The target was the arginine repressor from Planctomycetota.

Target sequence: MGSATRRRELIAAMLEHHGAASQAELRDLLAEHGISATQATISRDLRELGASKGPGGYFLPRIDVSGHSSQASEKSLRQVLETYVVSAEPAGNLLVLKTGPGQAQVVALEFDRHPQDGVVGVIAGDDTIFLAMTSVRAAIDLAGKLRTLAKLTSIGGAA

Starting minibinder sequence: SSIGNLSFRNMAGMLRSLRRTSSRLKAEQLESIISFFKSYVEENPDKYSEEERETLRKAIERLELLAEVQASLERIERRRRRRRSQ

A model of the two together, with the target as the first chain:
């Protein structure tokens, strides 16, 4: 991989990862990867990537078309878990939730609205959710809580 | 067994979701999750078409780059804190 290709990939990854970055921050990141780049070089890379400048530095414009419900309540988490979640199982410092087909995103949205202790990230597919936990113990504890909230009363659940 | 079957739709969605949340994770945990997905694809070659595997591979490569960025930022911050404490 050419050095210019690698440099632009790192810049793009930084902007994606943190939303925005100054040229100084980009230069520090590149130096950490053994890449020395002038301000002019970084400016050209930002232009080629289509970056815009805002209050927090350079960023890559995004289009977000997803809708949001603002009317969710605490009762909504329990109802969604009871309706859609089939199982909740720890796997190391992940808590794995299974849902019915196509229902993972609905459940994941409720975890964004109702943050649970020890959850640092919500990773959702089609019928599977990983909750990234701060520790193995946190994963075990939350699994117990969610099973209770979801009223998981039978092996294999209702899916 | 607890993770179950990860179809292409599941994998693609989860990789996109991980990409969106990657900055909230410490590099070590992000790397661990990426390693899981990479191993899953490698250990289940017949589950995905050739085109699907290439799509997943590219998504995993992007995530590996984001994890490198996260790790670098963590190192930079540790060095800044040490300099300030002197």

All structures and binding effects were computed, with a model scoring each interface, and none was measured.

## Mutant 1: S2→W

Binder S2, in the N-terminal loop, had no steady contact with the target. Replacing it with tryptophan gave a predicted gain, and the substitution entered the parent sequence. W2 lay against target A91 and V96, suggesting that its large ring covered a hydrophobic patch beyond the reach of serine.

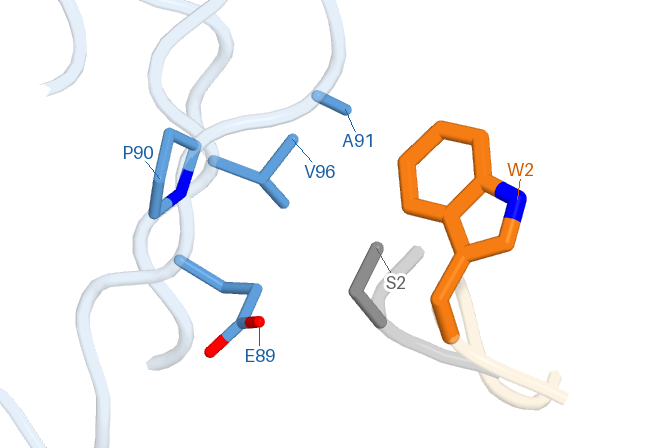
S2→W beside target E89, P90, A91 and V96, with the old side chain gray, the new one orange and target residues blue. These views use one predicted model apiece and draw its polar contacts as dashes; some don't hold up in repeat predictions, and the text doesn't count them.

## Mutant 2: R57→E

This substitution reversed the charge of binder R57, a helix 3 residue with no lasting target contact. Computed binding was about level, and the parent sequence stayed. Glutamate found no partner either, so charge probably mattered little this far from the interface.

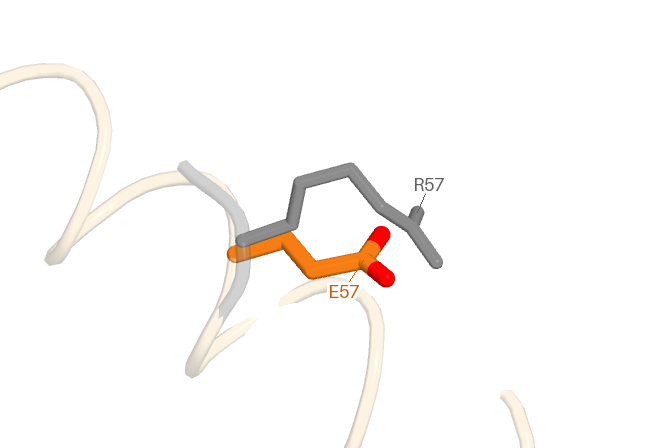
R57→E, with no target residue near enough to draw.

## Mutant 3: F36→L

In binder helix 2, F36 rested against target F130. The leucine mutant was comparable by the score and was not kept. L36 only grazed target L94, while binder I33 gained contact with target I123. That repacking may have offset the missing aromatic contact.

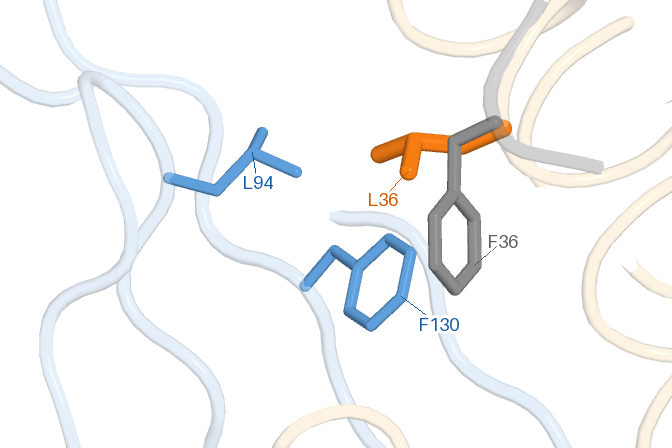
F36→L with target L94 and F130.

## Mutant 4: L25→V and R75→Q

Binder L25, in the loop after helix 1, touched target V120, while R75 in helix 3 formed a salt bridge with target E32. Substituting valine and glutamine caused a large predicted loss, and both were dropped. V25 scarcely reached target V120 and A132, and Q75 only brushed E32. The shorter hydrophobic side chain, the missing charge or both could have been responsible.

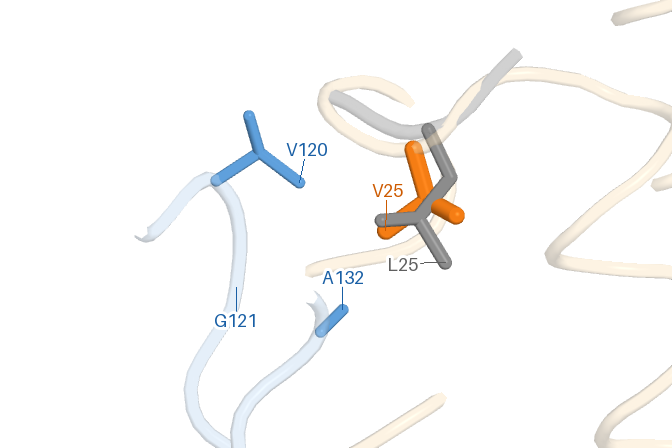
L25→V with target V120, G121 and A132.

## Mutant 5: M14→V

From helix 1, binder M14 contacted target I123, G125, T128 and F130. With valine there, computed binding went down sharply, so methionine stayed. The model could not place the mutant reliably. A short, β-branched side chain probably could not span the surface that flexible methionine had covered.

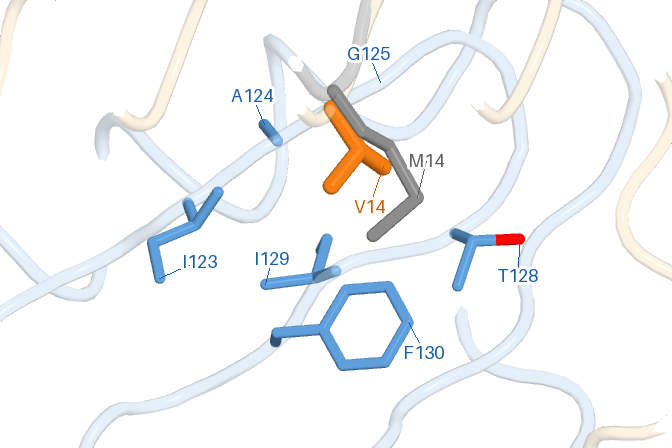
Binder M14→V with target I123, G125, T128 and F130.

## Mutant 6: L6→Q and L25→M

Two binder loop leucines were replaced: L6, which touched target T128, and L25, which touched target V120. The mutant was far inferior by the score and was set aside. Q6 kept little contact with T128, M25 shifted to target I123, and binder I3 lost its backbone hydrogen bond to target K98. Either substitution may have unsettled the fit against the target's strands.

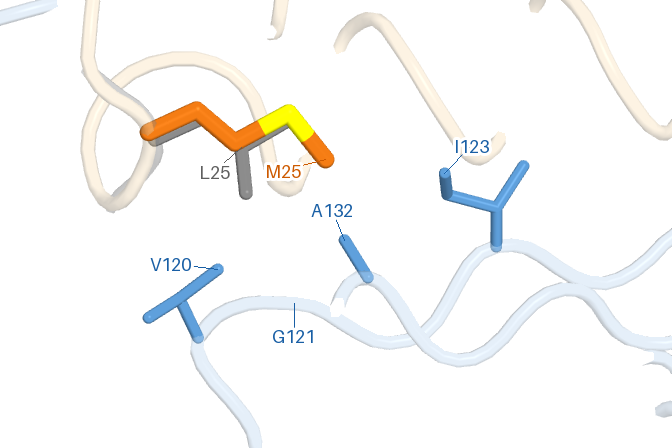
L25→M with target V120, G121, I123 and A132.

## Mutant 7: F37→P and L65→D

Binder F37 in helix 2 met target F130, and L65 in helix 3 lay along target E9, L10 and A13. Proline and aspartate together brought a heavy predicted loss, and neither was retained. No dependable binding arrangement emerged. Proline could have disrupted helix 2 while removing a ring, and aspartate could have been repelled by target E9, but their effects were not separated.

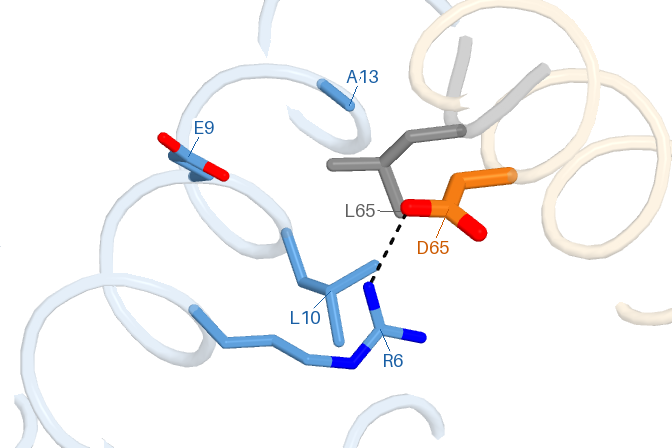
L65→D with target R6, E9, L10 and A13.

## Mutant 8: V69→T

Binder V69, in helix 3, sat against target M14, H17 and L29. Computed binding went up with threonine, which joined the parent sequence. Of those partners T69 kept only target M14, and a few other contacts with that target helix disappeared, although binder M14 gained target A124. Threonine is close to valine in shape but more polar; the contacts did not explain its advantage.

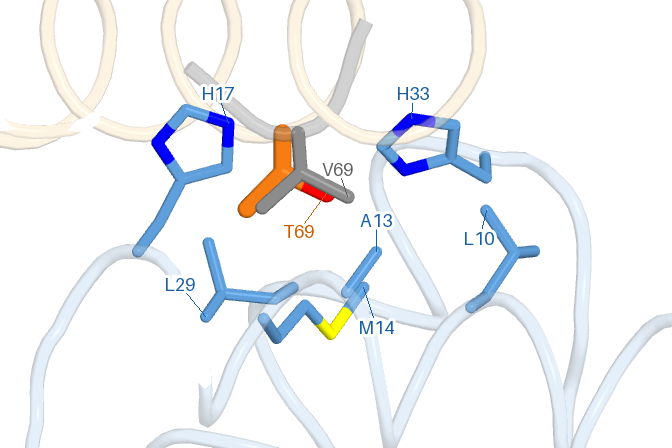
V69→T with target L10, A13, M14, H17, L29 and H33.

## Mutant 9: S17→G and S23→L

Both of these serines in binder helix 1 hydrogen-bonded to the target's backbone, S17 at V122 and A124, and S23 at H17. The predicted loss on replacing them was large, and the parent sequence kept both. The mutant's placement was uncertain. Losing the hydroxyls was a plausible cause, as was glycine's tendency to loosen a helix, though neither substitution was tested alone.

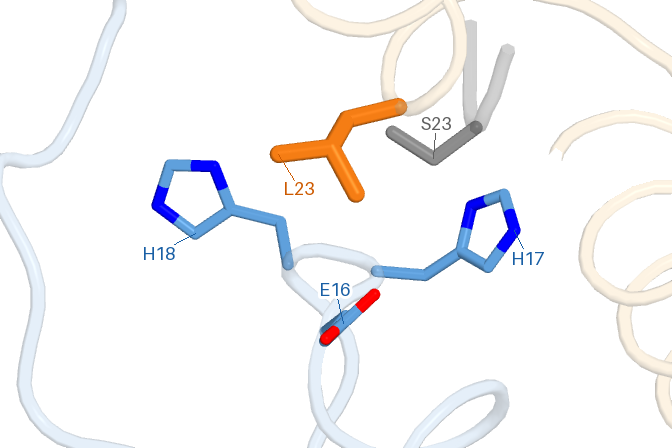
S23→L with target E16, H17 and H18.

## Mutant 10: F36→Y and L66→I

Binder F36 contacted target F130, and L66 in helix 3 contacted target A13 and H17. With tyrosine and isoleucine, the mutant was inferior by the score and went no further. Y36 still met F130, but I66 hardly touched A13. Binder W2 also left F130, and binder E68 lost its salt bridge to target R6. Poorer packing by isoleucine may have contributed, though a cost from tyrosine remained possible.

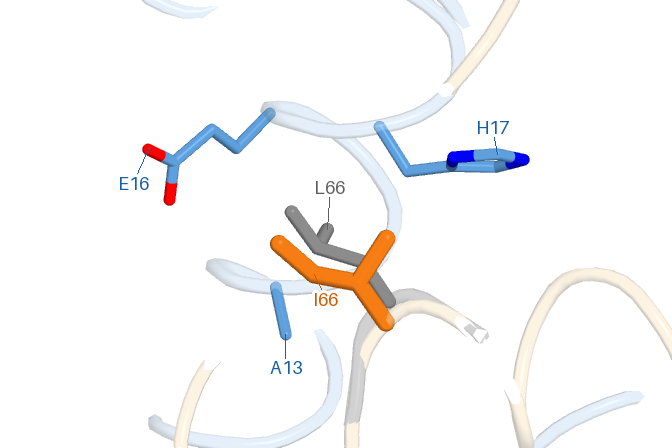
L66→I with target A13, E16 and H17.

## Mutant 11: W2→L and Q29→Y

In the parent sequence, W2 covered target A91, V96 and F130. Binder Q29, in helix 2, hydrogen-bonded to the backbone of target N93 and M133 and to the N93 side chain. Computed binding went down with this pair, which was discarded. L2 touched target E89 instead, while Y29 kept the backbone bonds but lost the side-chain one. Either the uncovered hydrophobic patch or the missing bond might have accounted for the loss.

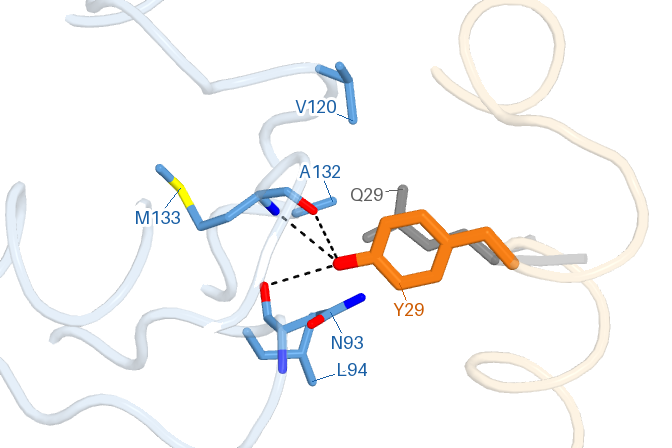
Q29→Y with target N93, L94, V120, A132 and M133.

## Mutant 12: T21→K

Binder T21, in helix 1, lightly touched the target strand from V120 to I123. Lysine produced a large predicted loss and was not adopted. The model found no convincing complex. Despite its light contacts, threonine probably occupied a space too tight and nonpolar for a long, charged side chain.

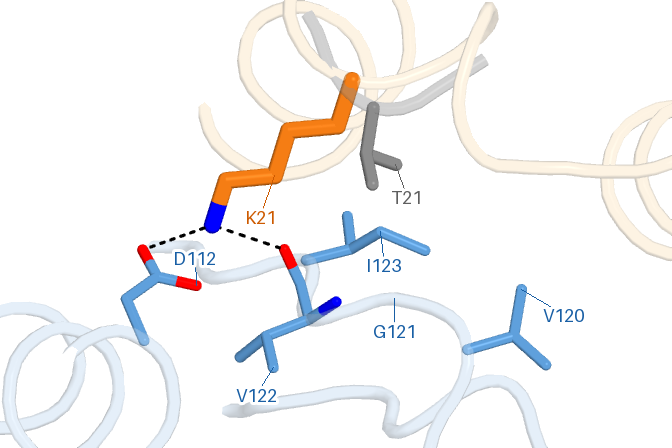
T21→K with target D112 and V120 through I123.

## Mutant 13: L18→I

Binder L18 pressed against target I123 from helix 1. Its isomer isoleucine was far inferior by the score, so leucine remained. With no reliable placement, new contacts could not be assigned. Moving the branch closer to the backbone may have spoiled a close fit or strained the helix.

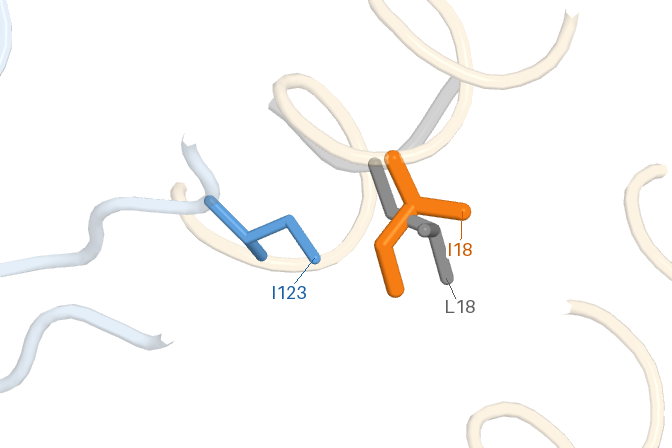
L18→I beside target I123, with the mutant laid onto the earlier design's pose.

## Mutant 14: N10→T and L65→Y

Binder N10, in helix 1, hydrogen-bonded to the target loop at D126 and D127, while binder L65 touched target E9. The two substitutions yielded a predicted gain, and both were carried forward. T10 kept a hydrogen bond to D127 but gave up those to the loop's backbone. Y65 lay against target R6 and hydrogen-bonded to it, which may have helped, although neither substitution could be credited alone. Binder W2 lost target F130 and binder E68 lost target R6, as in mutant 10, so those contacts seemed dispensable.

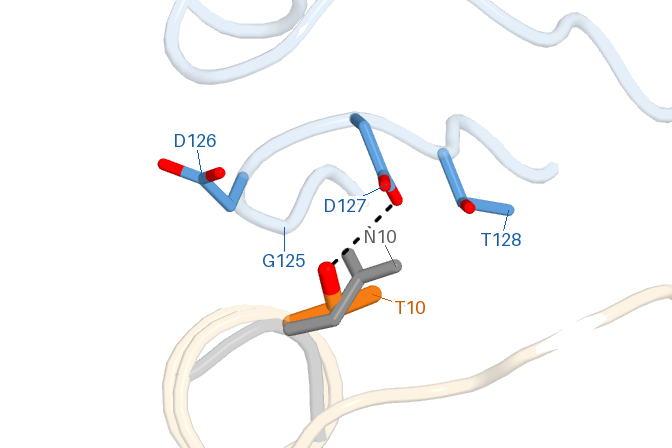
N10→T with target G125 through T128, the old binder laid onto the new pose.

## Mutant 15: F37→A

Binder F37, which leaned on target F130, was cut back to alanine. Computed binding went down steeply, and the parent sequence stood. The model could not settle on a bound position. Because alanine suits helices, the result pointed to the missing ring, which may have supported both the interface and the binder's own core.

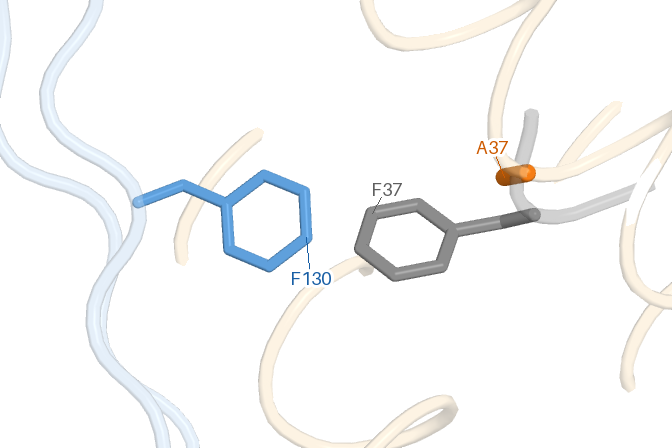
F37→A with target F130.

## Mutant 16: L73→F and R79→G

In binder helix 3, L73 touched target M14, H17 and L29, and R79 formed a salt bridge with target E32. Predicted binding was essentially unchanged by the pair, which was not kept. F73 traded L29 for target H18, and G79 made no steady contact. Either the salt bridge contributed little or the new ring compensated for it.

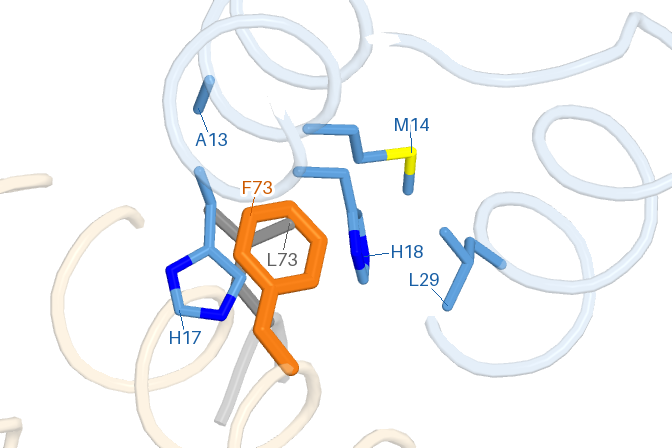
L73→F with target A13, M14, H17, H18 and L29.

## Mutant 17: G13→I

Binder G13, in helix 1, just skimmed target A124 and G125. Isoleucine was inferior by the score, and glycine stayed. I13 contacted target G125 and D126, but binder Q29 lost its packing and backbone hydrogen bond with target N93. The added bulk may have nudged the binder out of position elsewhere.

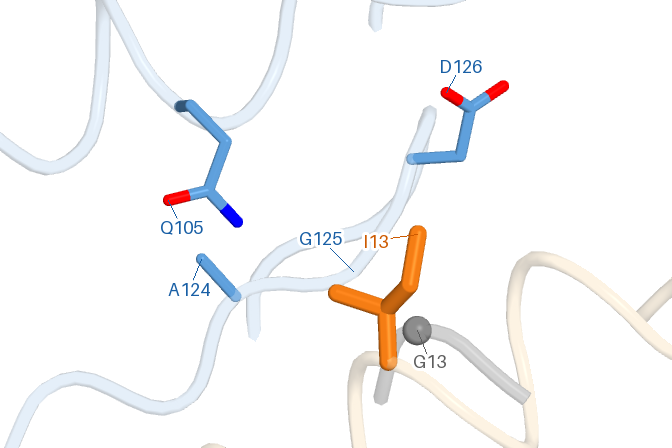
G13→I with target Q105, A124, G125 and D126.

## Mutant 18: L25→Q

Binder L25, still resting on target V120, was changed on its own to glutamine. A large predicted loss followed, and the substitution was rejected. The modelled complex was too uncertain to show new contacts. A polar amide probably suited this hydrophobic spot poorly, and the earlier valine and methionine double mutants were consistent with a need for leucine's shape as well.

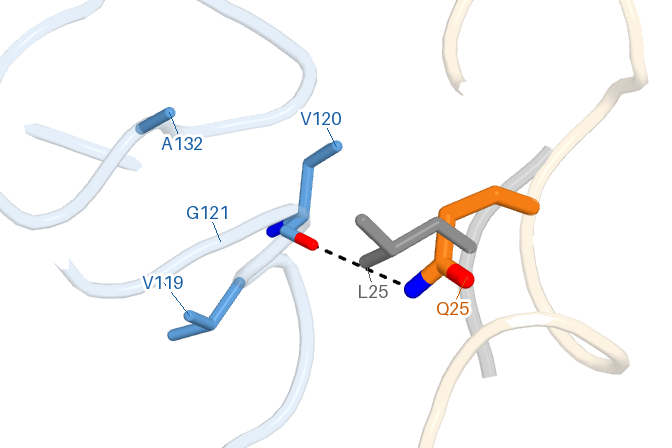
L25→Q with target V119, V120, G121 and A132.

## The resulting design

Mutant 14 was the best overall, carrying S2→W, N10→T, L65→Y and V69→T. It was far superior to the start by the score, and its interface was predicted with confidence.

Final sequence: SWIGNLSFRTMAGMLRSLRRTSSRLKAEQLESIISFFKSYVEENPDKYSEEERETLRKAIERLEYLAETQASLERIERRRRRRRSQ

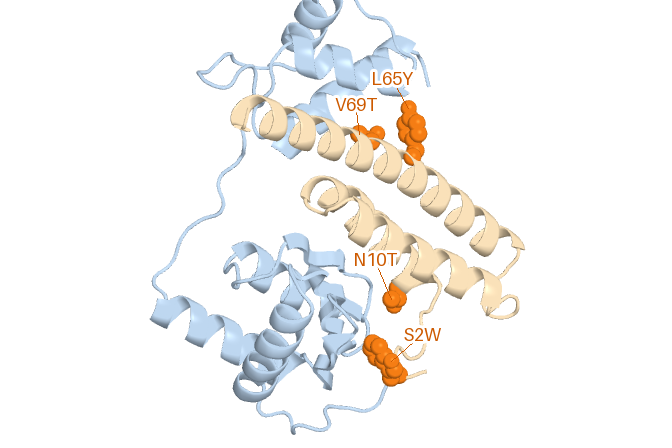
The final complex, with the target pale blue, the binder pale orange and side chains that differ from the start as orange spheres.

## What the predictions favored

Above all, the predictions favored closely fitted hydrophobic side chains on the target strands bearing V120, I123 and F130. On the binder, that meant methionine at 14, leucine at 18 and 25, and phenylalanine at 37, with tryptophan at 2 extending the coverage to target A91 and V96. Small residues were preferred at binder positions 13 and 21. Binder S17 and Q29 supplied hydrogen bonds to the target's backbone, though each was changed only in a pair.

Against the target's helices, the predictions favored threonine over valine at binder position 69, and tyrosine at 65 near target R6 when accompanied by threonine at 10. Binder positions 36 and 57 tolerated leucine and glutamate respectively, and 73 and 79 tolerated a joint change. The substitutions to avoid, by these predictions, were those that shortened binder M14 or F37, moved the branch of L18, made L25 polar, or put bulky side chains at G13 or T21.